The target is a peptidyl-prolyl cis-trans isomerase from the FCB group of bacteria.

Target sequence: MKKIFYLVLVVFGFSCFANAQSTKVLIETSMGDMTVVLYDDTPKHRDNFIKLANEGFYEDLLFHRVINGFMIQGGDPDSKGAAPNKPLGNGGPGYTIPAEFNPKYIHKKGALAAARTGDHVNPERRSSGSQFYIVQGVKYTDMQMDSMEKQFGRKIEEKDRDVYATIGGTPHLDTQYTVFGEVVKGLEVIDKIASVKTYPGDRPVEDVKILKVSVIK

Starting minibinder sequence: MTFETREEYAREVVRRYRAERAERGYSASDTLNEEMDVSYVLAQLLGIPLSDLTIEEGLAVLRQ

Predicted complex (target, then binder):
């Protein structure tokens, strides 16, 4: 009677080179939904945004600061259930993230970027761990961009000038803030939120809530 | 009031605006958005000669 036991060692030894696919995130708000993609070339900001989304961190936070023609800003944990007169804009998750400046990612309309403290207390320009803004911006003429280049002492790449002339944005923020994603669906929601009535200090009179932030697919 | 650079002008506008917000009970920290607000003031007033800029014009940009 022969019983032969074979231990089959299965070696998974194939190298699967797959194209990286950018992570998509759904931002559900009280004024409509936005789908963003997160950039792989800003992995610290990407991974942190995914982490906070999966933890439910953004639920019931406000877009607490909105400026028509500029941007909509959220992600302050102190905004959750905040009374109308509560000072906002100072909260975070207890940590900051190193800057991930990449010149190919500009502040075009729909850009997702990290808020930060000012240069004199933050010379490394580290990002808030949770506060972000989405660019609305305006369109710029070539003459306006020529003036901006002189004022800021840097060139705007020709391809980026075309974007700022057609899609618009906030070119004056380029190189100073980490851009880590962009809105790919629901760009009109930016305009809806940015145009609401605000108190002095730019808080919406009627709160604009983040209902849920979820990684999709 | 005179400034040597547009940046000096914009920083003073932002400093005064932050002081106003603190008096009204809005954010006591003025540093989270400081550079963003400086850049926004500069962009909104692009093309106006520095000699023509007043503090009240700059504050109006941020008070909207």
């Amino acid at each position: 009677m022969k019983k032969i036991f074979y231990l089959v060692l299965v070696v998974f030894g194939f190298s699967c080179f797959a194209n990286a696919q950018s992570t998509k995130v759904l931002i559900e708000t009280s004024m409509g939904d936005m789908t963003v993609v997160l950039y792989d070339d800003t992995p610290k900001h990407r991974d942190n945004f995914i982490k906070l989304a999966n933890e439910g961190f953004y639920e019931d936070l406000l877009f607490h600061r909105v400026i028509n023609g500029f941007m909509i800003q959220g992600g302050d944990p102190d905004s959750k259930g905040a009374a109308p007169n509560k000072p906002l804009g100072n909260g975070g998750p207890g940590y900051t993230i190193p800057a991930e400046f990449n010149p190919k990612y500009i502040h075009k309309k729909g850009a997702l970027a990290a808020a930060r403290t000012g240069d004199h207390v933050n010379p490394e320009r580290r990002s808030s761990g949770s506060q972000f803004y989405i660019v609305q911006g305006v369109k710029y003429t070539d003459m306006q961009m020529d003036s901006m280049e002189k004022q800021f002492g840097r060139k705007i790449e020709e391809k980026d000038r075309d974007v700022y002339a057609t899609i618009g944005g906030t070119p004056h923020l380029d190189t100073q803030y980490t851009v880590f994603g962009e809105v790919v669906k629901g760009l009109e929601v930016i305009d809806k939120i940015a145009s609401v009535k605000t108190y002095p200090g730019d808080r919406p009179v009627e709160d604009v809530k983040i209902l849920k932030v979820s990684v999709i697919k | 009031m005179t400034f040597e650079t547009r940046e000096e002008y914009a920083r003073e506008v932002v400093r005064r605006y932050r002081a106003e917000r603190a008096e009204r009970g809005y954010s006591a920290s003025d540093t989270l958005n400081e550079e963003m607000d400086v850049s926004y003031v500069l962009a909104q007033l692009l093309g106006i000669p520095l000699s023509d800029l007043t503090i009240e014009e700059g504050l109006a940009v941020l008070r909207q």

All structures and outcomes here are computed predictions, not measurements.

The first variant changes the binder with Asn33Gln and Glu34Leu. Loop residue Asn33 rests against target Arg65 and hydrogen-bonds to Gln73, while Glu34, in helix 2, hydrogen-bonds to target His120. Compared with the starting design, the pair is predicted to reduce affinity sharply. No reliable binding mode emerges, perhaps because the longer amide overshoots its partner and leucine's side chain cannot hydrogen-bond. The start remains the running best.

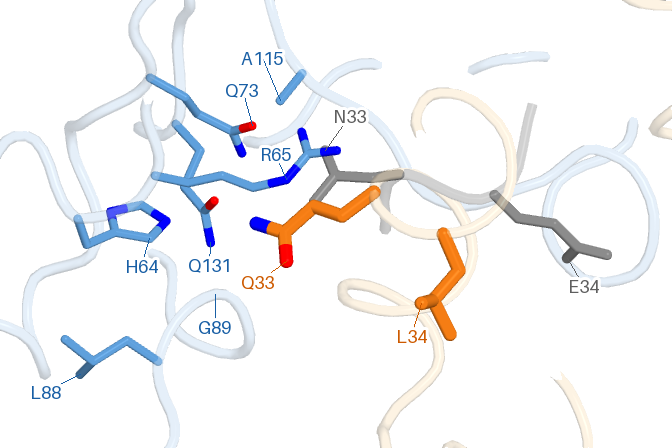
Asn33Gln and Glu34Leu near target Arg65 and Gln73, with old side chains gray, new ones orange and target residues blue. Dashes in these pictures mark polar contacts in a single prediction; the text goes by what most predictions agree on, which may be fewer bonds.

Thr31Asn and Asp37Glu alter a loop residue whose backbone pairs with target Gly118 and a helix 2 residue that forms a salt bridge with target Arg65. The combination is modelled as strongly unfavorable for binding. The binder's placement becomes uncertain although the charge is kept, suggesting that side-chain shape matters at one or both sites.

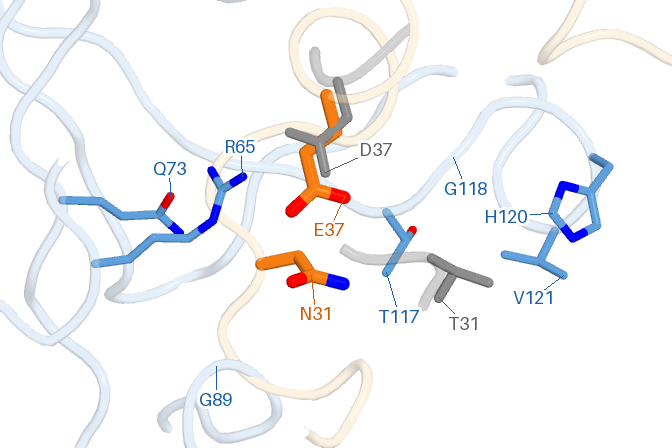
Thr31Asn and Asp37Glu, laid onto the earlier pose, with target Arg65 and Gly118.

Ser29Tyr replaces a loop serine hydrogen-bonded to target Asn90, and Tyr40Leu replaces a helix 2 ring lying on target Ile67 and Phe70. This variant's affinity is estimated to be lower than that of the running best. Tyr29 bonds to target Asn90 through its backbone, and Leu40 reaches only Phe70, so reduced hydrophobic coverage may contribute.

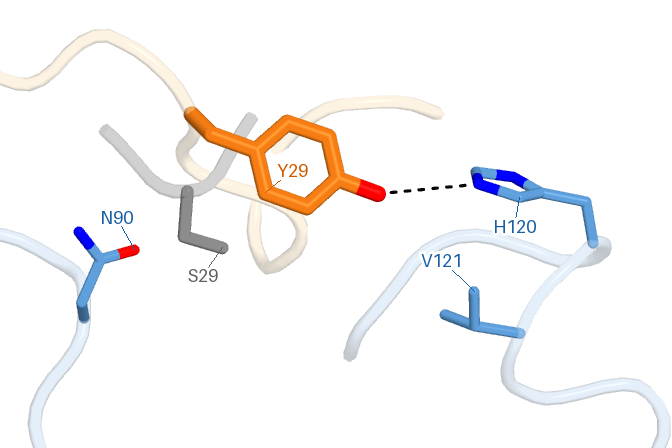
Ser29Tyr with target Asn90, His120 and Val121.

Asn33Ser shortens the binder's partner for target Arg65 and Gln73, while Leu62Ile changes a helix 3 residue that only grazes target Asp202. With these changes, affinity is expected to decrease. Ser33 hydrogen-bonds to both of Asn33's partners, and Ile62 makes no lasting contact. Lost packing against target Arg65 may matter, but the contacts give no clear explanation.

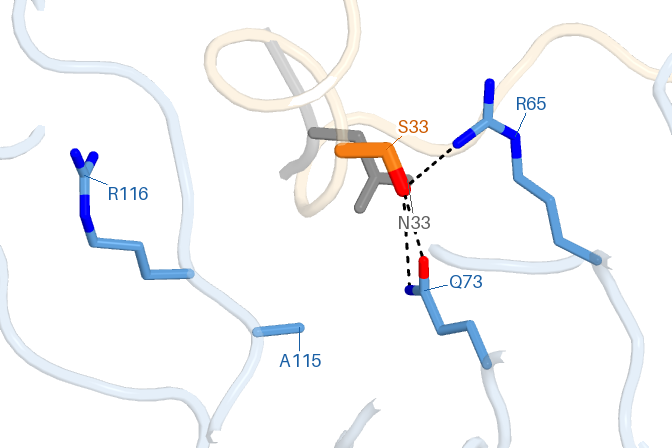
Asn33Ser with target Arg65 and Gln73.

Leu32Ile comes with Leu62Trp. Loop residue Leu32 nestles against target Arg116, Thr117 and Gln131, whereas Leu62 is peripheral. Predicted binding worsens greatly, and the complex is poorly defined. Branching next to the backbone may fit badly at position 32, though the bulky tryptophan could also be responsible.

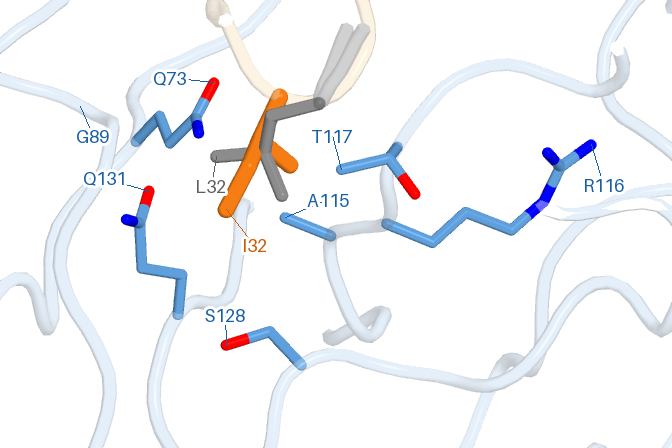
Leu32Ile with target Arg116, Thr117 and Gln131.

Ser27Leu changes a loop residue that skims target Pro87, Leu88 and Asn90. Glu35Trp changes a helix 2 residue set against target Arg116, Gly118, Tyr177 and the like-charged Asp119. Computed binding after both: much reduced. The binder finds no dependable position, possibly because an indole is too large for the glutamate's mostly polar surroundings.

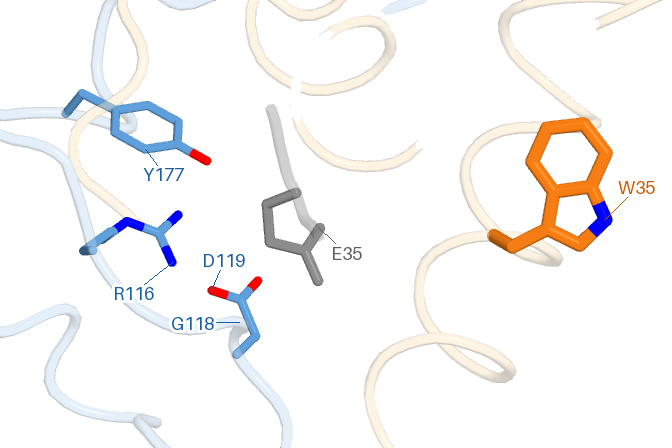
Glu35Trp, laid onto the earlier pose, with target Arg116, Asp119 and Tyr177.

Asn33Gly removes the side chain that meets target Arg65 and Gln73, and Tyr40Trp enlarges the ring on target Ile67 and Phe70. Against the running best, they are predicted to reduce affinity severely. No trustworthy structure results. Glycine may loosen the loop, and tryptophan may crowd the helix's contact.

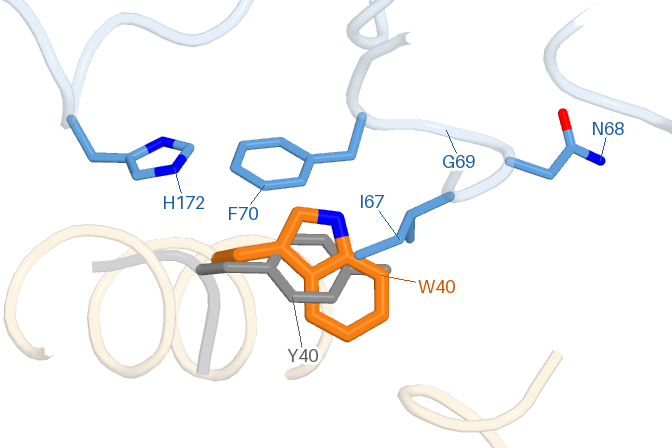
Tyr40Trp with target Ile67 and Phe70.

Ser39Thr and Leu42Val both fall in helix 2, where Ser39 touches target His172 and Leu42 touches target Gln151 and Phe152. Together they are computed to be highly unfavorable for binding. The docking is unresolved, but two beta-branched residues could plausibly weaken this helix.

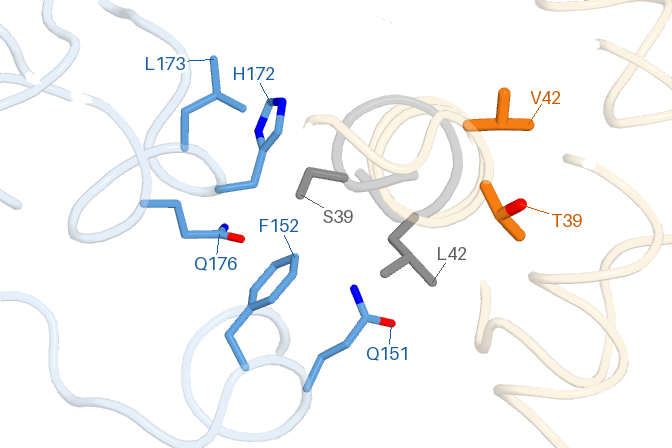
Ser39Thr and Leu42Val, laid onto the earlier pose, with target Gln151, Phe152 and His172.

Ser29Asp puts a charge on the binder's partner for target Asn90, and Leu42Trp enlarges the residue against target Gln151 and Phe152. The variant's affinity is estimated to be far below that of the running best. Without a credible binding mode, the effects of charge and bulk remain guesses.

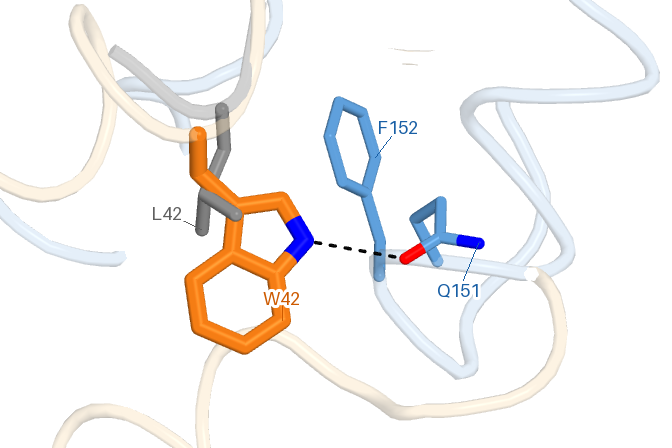
Leu42Trp with target Gln151 and Phe152.

Arg21Leu replaces a helix 1 arginine close to target Arg65, and Ala43Val enlarges a helix 2 alanine touching target His172. With this pair, affinity is expected to increase substantially. Leu21 lies against target Pro200 and Gly201, Val43 reaches target Tyr140 and Phe152 as well as His172, and binder Arg6 gains packing with target Gln151. Relief of charge repulsion and fuller hydrophobic contact are both plausible causes. This variant becomes the running best.

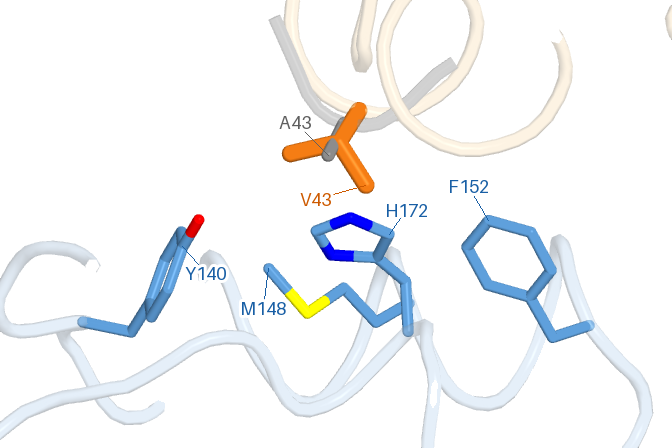
Ala43Val with target Tyr140, Phe152 and His172.

On that background, Leu32Asp and Asn33Gly change neighboring loop residues. Leu32 contacts target Ala115, Arg116, Thr117 and Gln131, and Asn33 still meets target Arg65 and Gln73. Modelled binding worsens markedly. Asp32 hydrogen-bonds to target Gln73 and Gln131, but Gly33 hardly reaches target Arg65. Binder Thr31 loses its backbone bond to target Gly118, and binder Glu35 and Met36 lose packing with target Arg116 and Met71, respectively. The new bonds probably cannot repay the cost of burying a charge and unsettling the loop.

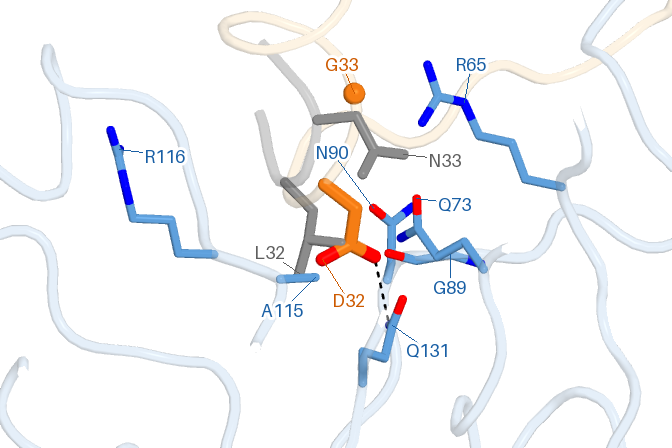
Leu32Asp and Asn33Gly with target Arg65, Gln73 and Gln131.

Glu7Tyr replaces a helix 1 residue hydrogen-bonded to target Gln151, and Thr31Tyr replaces the loop residue on target Gly118 and His120. Predicted binding afterward: greatly reduced. Tyr7 bonds to the backbone of target Gln151. Tyr31 now pairs its backbone with target Gly89 and covers a patch including Ala115, Arg116 and Gln131. Binder Leu32 loses the last two of these, and binder Asn33 loses target Gln73. The ring appears to take its neighbor's site and shift the loop out of register.

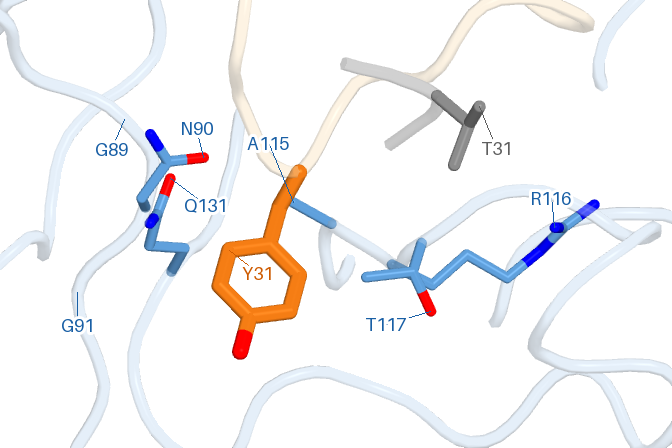
Thr31Tyr, with the old binder laid onto the new pose, near target Gly89, Arg116 and Gln131.

Thr31Asn and Asn33Tyr change the binder's hydrogen-bond partners for target Gly118 and Gln73. Compared with the running best, they are predicted to reduce affinity steeply. The binder has no well-defined placement. Since smaller and larger replacements at position 33 all accompany losses, asparagine may fit there particularly closely.

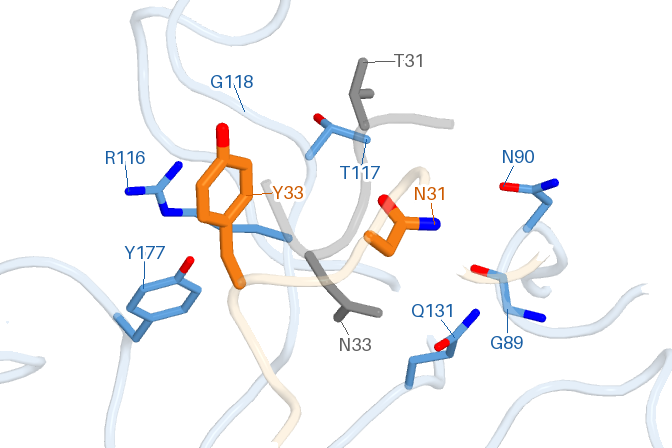
Thr31Asn and Asn33Tyr, laid onto the earlier pose, with target Arg116, Thr117 and Gly118.

Ser29Ala changes a loop residue that now only brushes target Asn90, and Leu32Met changes the one against target Ala115, Arg116, Thr117 and Gln131. The pair is modelled as favorable for binding. Ala29 settles on target Gly89, and Met32 exchanges target Thr117 for Ser128. Binder Thr31 picks up target Thr117 and another bond to Gly118, although binder Glu34 loses its bond to target His120. Flexible, unbranched methionine may let the loop seat better, but alanine could share the credit. Both changes join the running best.

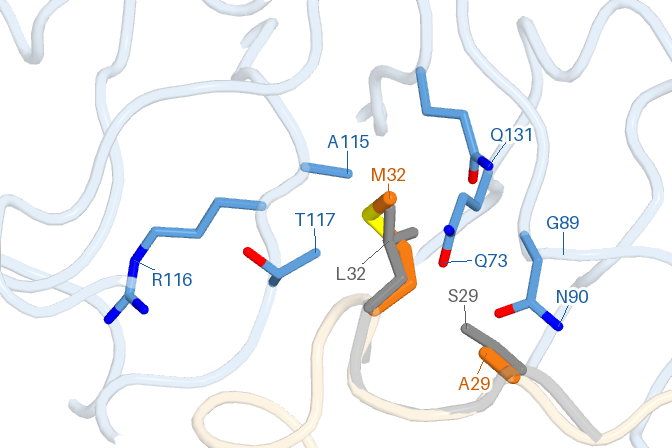
Leu32Met and Ser29Ala with target Gly89, Ala115, Arg116 and Gln131.

Met32Trp and Glu35Tyr put aromatic rings at two positions touching target Arg116. Met32 also meets target Ala115, Ser128 and Gln131, and Glu35 meets target Asp119 and Tyr177. This variant's affinity is estimated to be much lower than that of the running best. No convincing complex forms, consistent with limited room at either site.

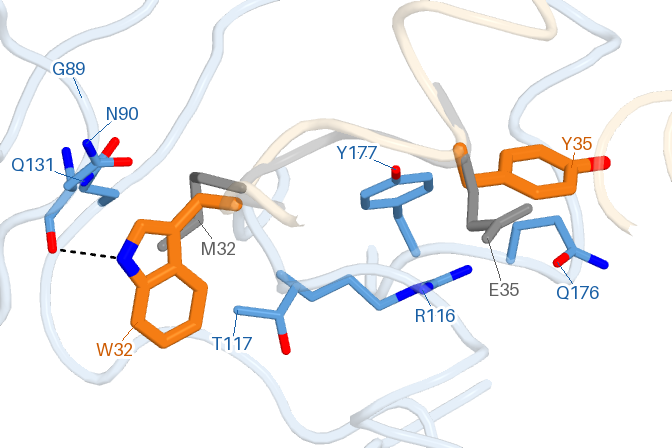
Met32Trp and Glu35Tyr with target Arg116, Gln131 and Tyr177.

Ser27Ala trims a loop serine that now lies on target Pro87 and Leu88 and bonds to the latter's backbone. Glu35Gln neutralizes the residue against target Arg116, Asp119 and Tyr177. With both changes, affinity is expected to decrease. Ala27 keeps only target Pro87. Gln35 gains a hydrogen bond to target Asp119 and contact with Gly118, but leaves Arg116 and Tyr177. The losses at the two sites may outweigh any relief of repulsion, and neither change is kept.

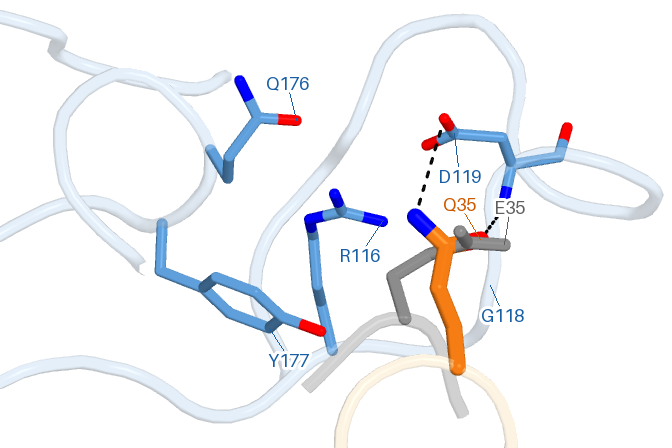
Glu35Gln with target Arg116, Gly118, Asp119 and Tyr177.

The best design overall carries Arg21Leu, Ser29Ala, Leu32Met and Ala43Val. Its interface is modelled with confidence, and it is predicted to bind far better than the start.

Final sequence: MTFETREEYAREVVRRYRAELAERGYSAADTMNEEMDVSYVLVQLLGIPLSDLTIEEGLAVLRQ

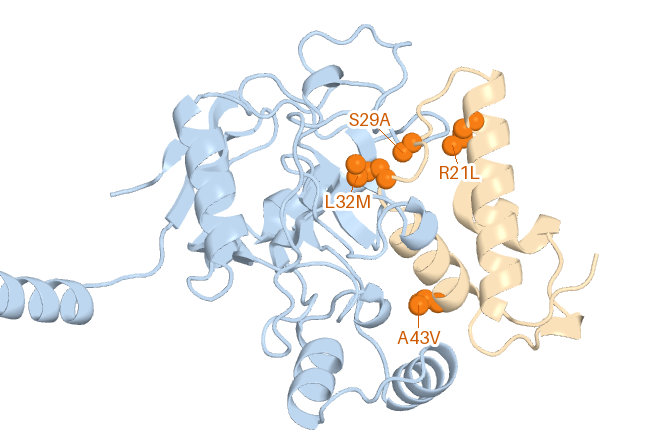
The final complex, with the target pale blue, the binder pale orange and side chains that differ from the start as orange spheres.

The predictions favor a closely fitted loop followed by a helix with a largely hydrophobic face, though every change was paired, so single-position preferences are inferences. In the loop, they favor Thr31 bonded to target Gly118, a flexible nonpolar residue such as Met32 against target Ala115 and Gln131, and Asn33 bonded to target Gln73 and the Arg116 backbone. Position 29 seems best kept small and uncharged, and Ser27 offers a hydroxyl to the backbone of target Leu88.

In helix 2, the favored design keeps Glu35 against target Arg116, Asp37 paired with target Arg65, Ser39 on target His172 and Tyr40 on target Phe70. Binder Met36, never varied, sits among target Phe70, Met71, Tyr133, Leu173 and Tyr177. Binder Leu42, Val43 and Leu46 cover the patch around target Met148 and Phe152, while helix 1 places nonpolar Leu21 on target Pro200. The predictions argue against aromatic rings at binder positions 31, 32, 33 and 35, an acid at 32, a positive charge at 21, and trading established packing for extra hydrogen bonds.